A methionine on a strand of the target, a bacterial BIG2 domain-containing protein, marks the site addressed here, with a glutamate nearby and a histidine-proline loop alongside. The binder is a 92-residue minibinder. All structures and binding effects below come from models, and none is an experimental finding.

Target sequence: MRRIRLTALLLLVACDNPMTIPVAMSISISPAELSFTAIGQTASVIATVKDQNGAPMAAMIEWMTTDESVASISSEGPVSSITVTSAGTGTATIVASSHPVAVSAAVTVVQDSGATTTLPSADRG

Starting binder sequence: SPPYPGVRLFLMRRKGKVAFLLLAEEEEPAEIARRTIKELLDAKMEEIRGVDAYSGRLPFLFEVPIPKGEDEEEFARRAEEAKKEILRRLGQ

This is the structural model for those sequences.
Amino acid sequence: MRRIRLTALLLLVACDNPMTIPVAMSISISPAELSFTAIGQTASVIATVKDQNGAPMAAMIEWMTTDESVASISSEGPVSSITVTSAGTGTATIVASSHPVAVSAAVTVVQDSGATTTLPSADRG
Amino acid sequence: SPPYPGVRLFLMRRKGKVAFLLLAEEEEPAEIARRTIKELLDAKMEEIRGVDAYSGRLPFLFEVPIPKGEDEEEFARRAEEAKKEILRRLGQ
């Protein structure tokens, strides 16, 4: 019959904590790498912002690609999921940012097996 | 040979700002980029450090809002010049 009557001591934990407001401490991206074997393929990419306690939090996410001619994205605003489309052979980086954190993922596009040859037409202005 | 192998620098234009993404294996390239952006754009700059989820390299994102009243195309041209100068200073 032990009383678990230490409740009075728990009431003294009212020390303020500047970390009670969610603060973006990290952002993750999945998948970390996209390998396309042809132009016109698509894949979904998801970013998650976590607070100082490691808990997912709501946040505005800005998405960027370093080369839309290689990897285009279909983000129309601050969303946690986008579609990446292989637009041309080469490499690009996808960036998801939610101030003050950012994360990037690699994109590689090859045209495998040579089954389809995209002619490298001369650029026209 | 370049003293910073594996460095990649990208310039991205967004509405109302430009953004430089530097992928590097060490921090010195970021110091060079930061200084150069300040010198050539002379504008507010926000730096965001990230993690490249694939390689673990140090992505440095430099966001530079276009000052109010500035011609956005002229500012973007100056940003391209800044990118070229960063690459030159990095030995690229």

Each candidate is built from, and compared with, the best design so far, called the baseline.

The first candidate carries E46D in binder strand 3, and the predicted outcome is essentially no change in binding. E46 lies against target H99 and hydrogen bonds to it, whereas the shorter aspartate only grazes it. That bond therefore seems to contribute little. The starting design remains the baseline.

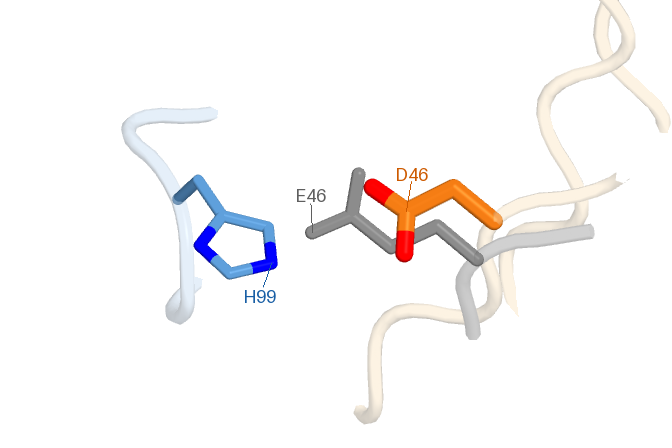
E46D beside target H99, with the old side chain in gray, the new one in orange and target residues in blue. These views use one predicted model apiece and draw its polar contacts as dashes; the discussion ignores those that don't recur across predictions.

The R14L, I48Y form of the binder is predicted to grip the target much more tightly. In strand 1, R14 forms a salt bridge with target E62 and a hydrogen bond to the target's W63 backbone. Leucine gives up both but keeps the contact with target M64. In strand 3, I48 meets target H99 and V101, while the larger tyrosine spreads across the whole stretch from S97 to V101.

The binder's R49 gains backbone hydrogen bonds with target P100 and A102, and its E47 gains one to H99 as E46 loses its own. The ring may help seat this strand against the target, though the gain cannot be divided between the substitutions. Both enter the baseline.

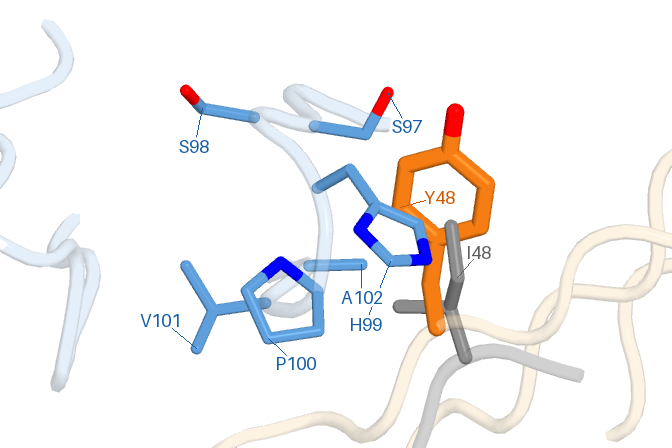
I48Y with target residues S97 through A102.

With M12N in binder strand 1, predicted binding goes down sharply. M12 lies across target M64, T65 and T66, and with asparagine the model finds no reliable arrangement of the complex. A short polar amide is probably a poor replacement for a long nonpolar chain on this patch. M12 is retained.

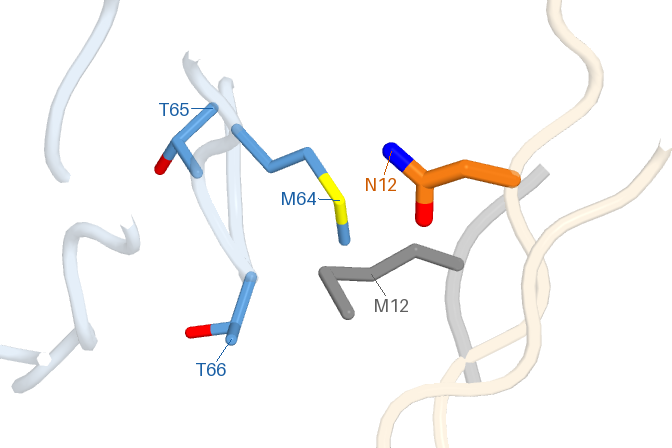
M12N with target M64, T65 and T66.

Carrying R49I in strand 3, the binder is severely impaired in predicted binding. R49 pairs with target P100 and A102 through its backbone, and the variant cannot be placed on the target with confidence. Isoleucine offers the same backbone groups, so the contacts do not explain the loss. The baseline stands.

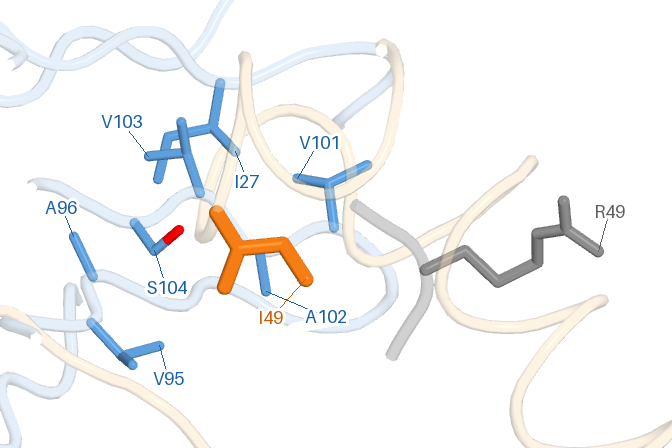
R49I laid onto the earlier design's pose, near target residues including V101, A102 and V103.

For M12K with E47A, the prediction is that binding is far down. In the baseline, M12 covers target M64 to T66, and E47 in strand 3 makes a backbone hydrogen bond to target H99. The variant has no dependable bound structure. A charge on the M64 patch is a plausible cause, consistent with the polar M12N, but E47A may contribute. Neither is kept.

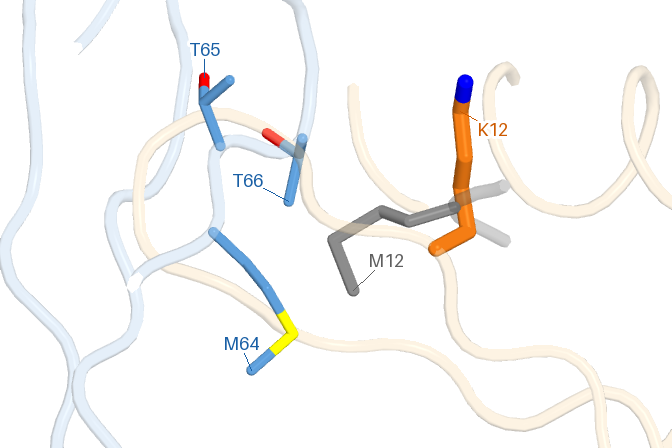
M12K laid onto the earlier design's pose, with target M64, T65 and T66.

Judged against the baseline, the Y48V variant's modelled hold on the target is much looser. Valine touches target P100, V101 and A102 but misses S97, S98 and H99, which tyrosine reaches. The backbone bonds from binder E47 to H99 and from binder R49 to A102 also disappear. This suggests that the large ring both covers the loop and supports the neighboring strand pairing. Y48 stays.

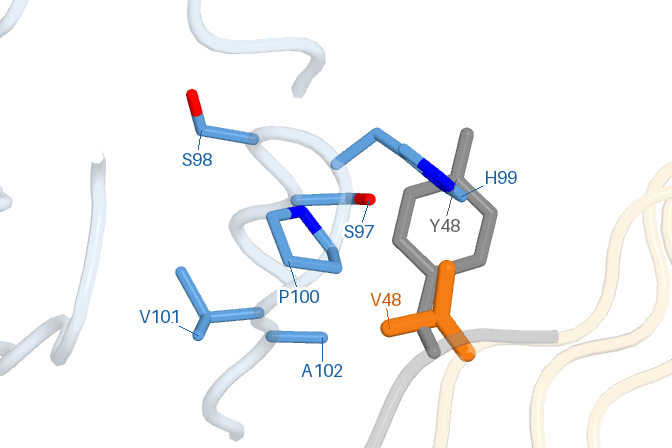
Y48V with target residues S97 through A102.

The substitution F10M is made in binder strand 1, and the computed outcome is a large decline in binding. Both side chains rest against target T66, so the contacts alone do not account for it. A rigid, flat ring may fit there, or brace the binder's sheet, better than a flexible chain. F10 is retained.

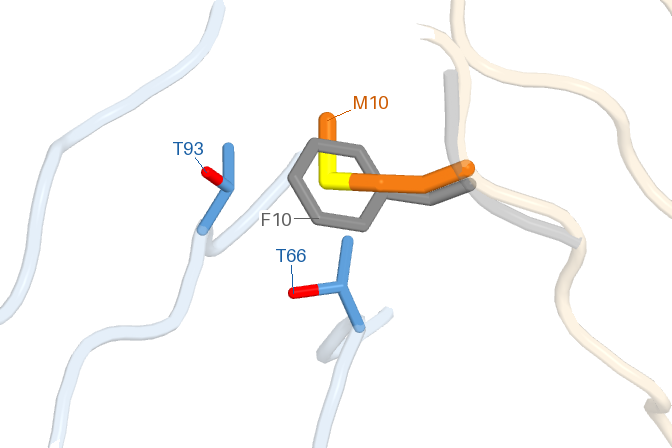
F10M with target T66 and T93.

The L87K form of the binder is expected to grip the target more tightly. This position in helix 2 has no persistent target contact as either leucine or lysine, and the only interface change is loss of the backbone bond from binder E47 to target H99. The contacts leave the gain unexplained, and it may arise indirectly through the binder's own structure. L87K joins the baseline.

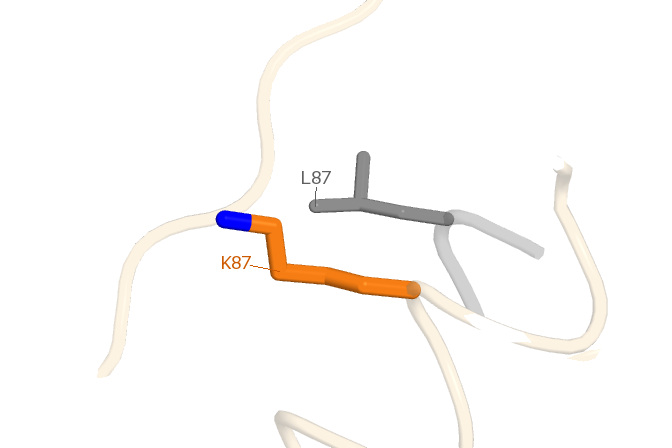
L87K, with no target residue close enough to be drawn.

With L14K in strand 1, predicted binding goes down. Lysine still lies against target M64, as leucine does, but the salt bridge between binder K17 and target E62 is lost. A second positive charge may disturb K17, and leucine is probably the better partner for methionine. L14 stays.

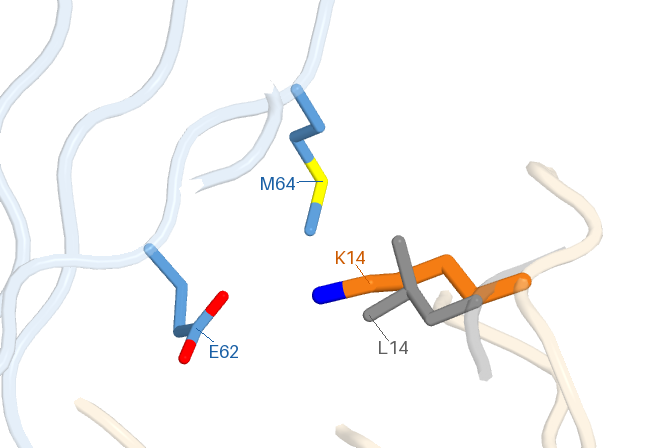
L14K with target E62 and M64.

Carrying P59Y and L61F in strand 4, the binder is heavily impaired in modelled binding. P59 contacts target V103 and L61 contacts target M64, but with both replaced, no trustworthy complex emerges. Two aromatic rings may crowd the interface, although either alone could be responsible. The pair is discarded.

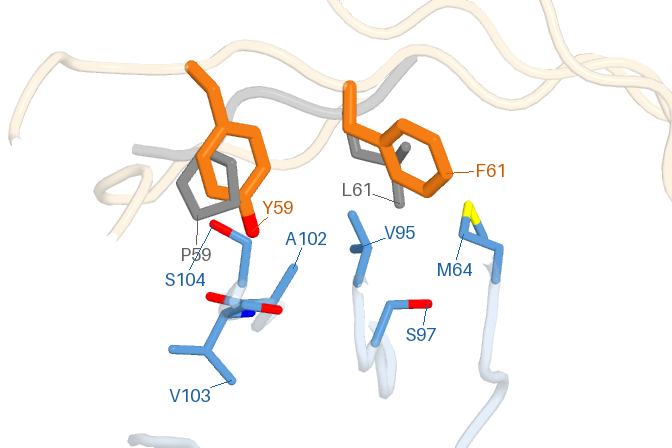
P59Y and L61F with target residues including M64, V95 and V103.

For E63H in strand 4, the computed call is that binding is down. Binder E63 sits close to the like-charged target E62. Histidine removes that apparent repulsion and brushes target E62, M64 and S97, while binder A53 gains contact with target A32 and a backbone bond with S104. These changes look favorable and do not explain the decline. E63 is retained.

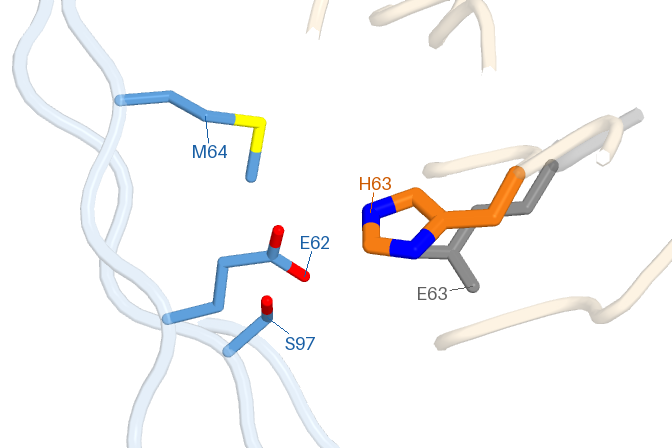
E63H with target E62, M64 and S97.

Relative to the baseline, the K17A, Y54N variant's predicted hold is far looser. K17 in strand 2 forms the salt bridge with target E62, whereas Y54, in a loop, has no stable target contact in this baseline. The variant's placement is too uncertain to interpret. Loss of the salt bridge is a reasonable suspect, but Y54N cannot be excluded. Neither is adopted.

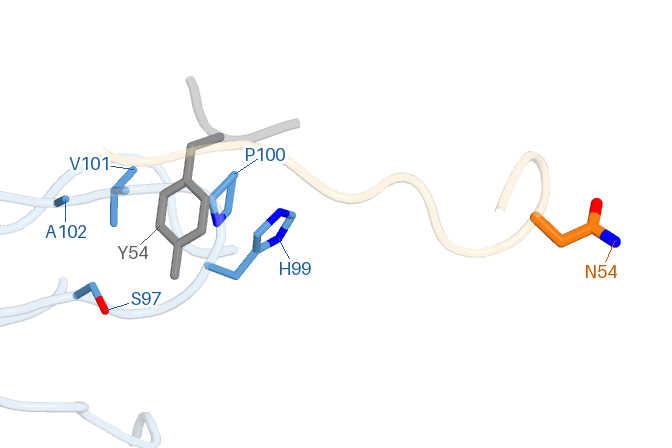
Y54N laid onto the earlier design's pose, near target S97 and H99 through A102.

L21Y and D52S are introduced together, and the modelled outcome is a decline in binding. L21 in strand 2 meets target V95, and tyrosine extends to M64 and S97 as well. Loop residue D52 has no lasting target contact here, while serine skims target W63 and M64. The binder also sits differently on the target, so the added contacts may reflect a displaced fit. The baseline is unchanged.

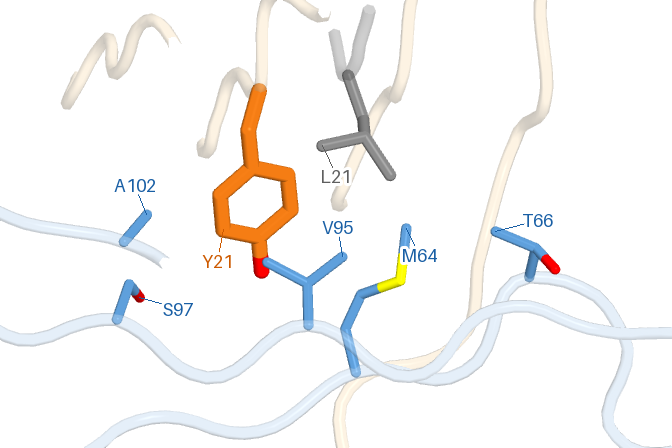
L21Y with target residues including M64, V95 and S97.

The L14I, L58Q form of the binder is predicted to grip the target less tightly. Isoleucine keeps leucine's contact with target M64, and position 58 in strand 4 makes no consistent target contact before or after. Altered branching at 14 or a polar residue at 58 could be responsible, and the contacts do not distinguish them. Both leucines stay.

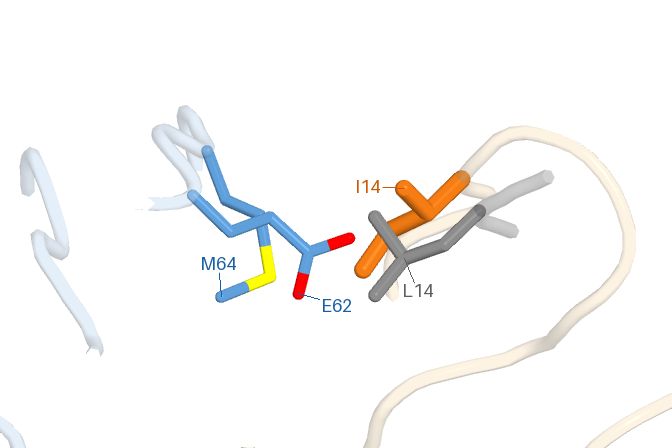
L14I with target E62 and M64.

With L14F and L23K, expected binding goes down steeply. Phenylalanine still meets target M64. In strand 2, L23 only grazes target T93 and S104, whereas lysine lies against T93 and hydrogen bonds to it. The new bond may be outweighed by the cost of partly burying a charge, or by a poor fit of the ring at 14. Neither is carried forward.

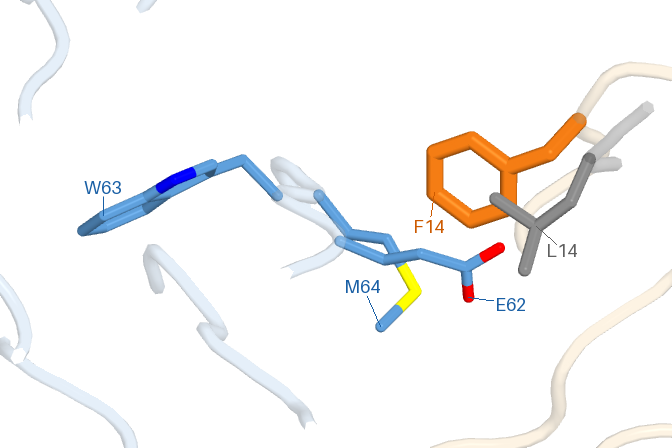
L14F with target E62, W63 and M64.

Carrying P59L in strand 4, the binder is greatly improved in predicted binding. Proline touches target V103, while leucine spans A102, V103 and S104. Binder V51 and A53 regain backbone hydrogen bonds with S104, and A53 again meets target A32. Leucine offers more nonpolar surface and restores the backbone NH that proline lacks, which may help the sheet and adjoining loop settle against the target. P59L enters the baseline.

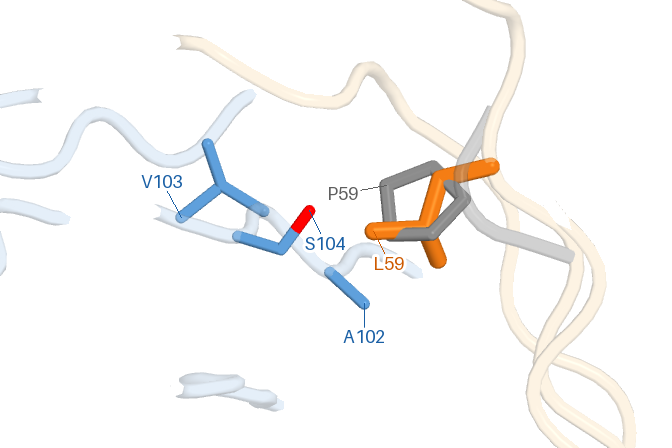
P59L with target A102, V103 and S104.

For R49L in strand 3, the prediction is that binding is about flat. Leucine preserves arginine's backbone bonds with target P100 and A102, so the charge appears dispensable. The contrast with R49I, made on an earlier baseline, may reflect side-chain shape, but the contacts do not settle this. R49 stays.

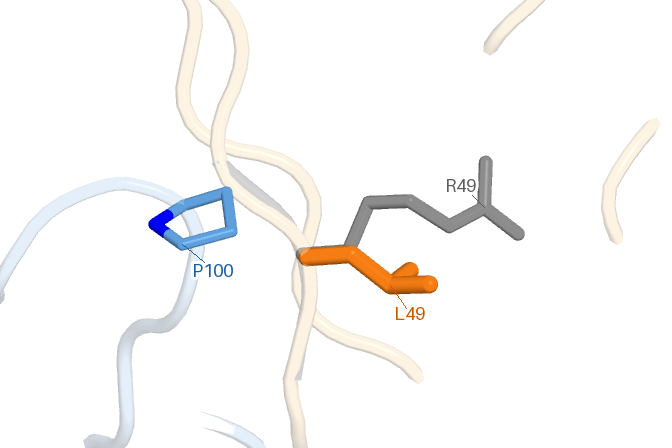
R49L beside target P100.

The best design overall carries R14L, I48Y, P59L and L87K. It is predicted to bind far better than the starting design, with a confidently modelled interface.

Final binder sequence: SPPYPGVRLFLMRLKGKVAFLLLAEEEEPAEIARRTIKELLDAKMEEYRGVDAYSGRLLFLFEVPIPKGEDEEEFARRAEEAKKEIKRRLGQ

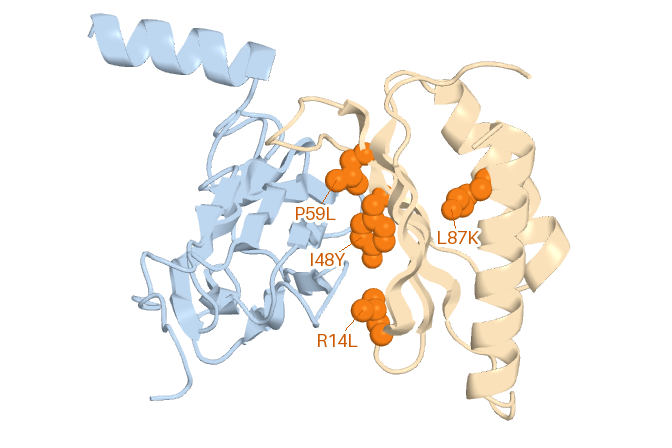
The final complex, with the target in pale blue, the binder in pale orange and side chains that differ from the start as orange spheres.

For this target, the predictions favor nonpolar cover over M64 to T66, supplied by the binder's F10, M12, L14 and L61, with L21 against target T93 and V95 and K17 paired with target E62. They favor a large aromatic at binder position 48 across the target's H99 loop, and leucine at 59 against target A102 to S104. Backbone hydrogen bonds from binder positions 49, 51 and 53 to target P100, A102 and S104 complete the interface. Aspartate at 46 and leucine at 49 are tolerated, and lysine at 87 is favored despite lying away from the target.

The predictions disfavor polar residues at binder position 12, lysine at 14, methionine at 10, valine at 48, isoleucine at 49 and histidine at 63. New aromatics at 14, 21, 59 and 61 also fare poorly, though only in combinations that leave their individual effects uncertain.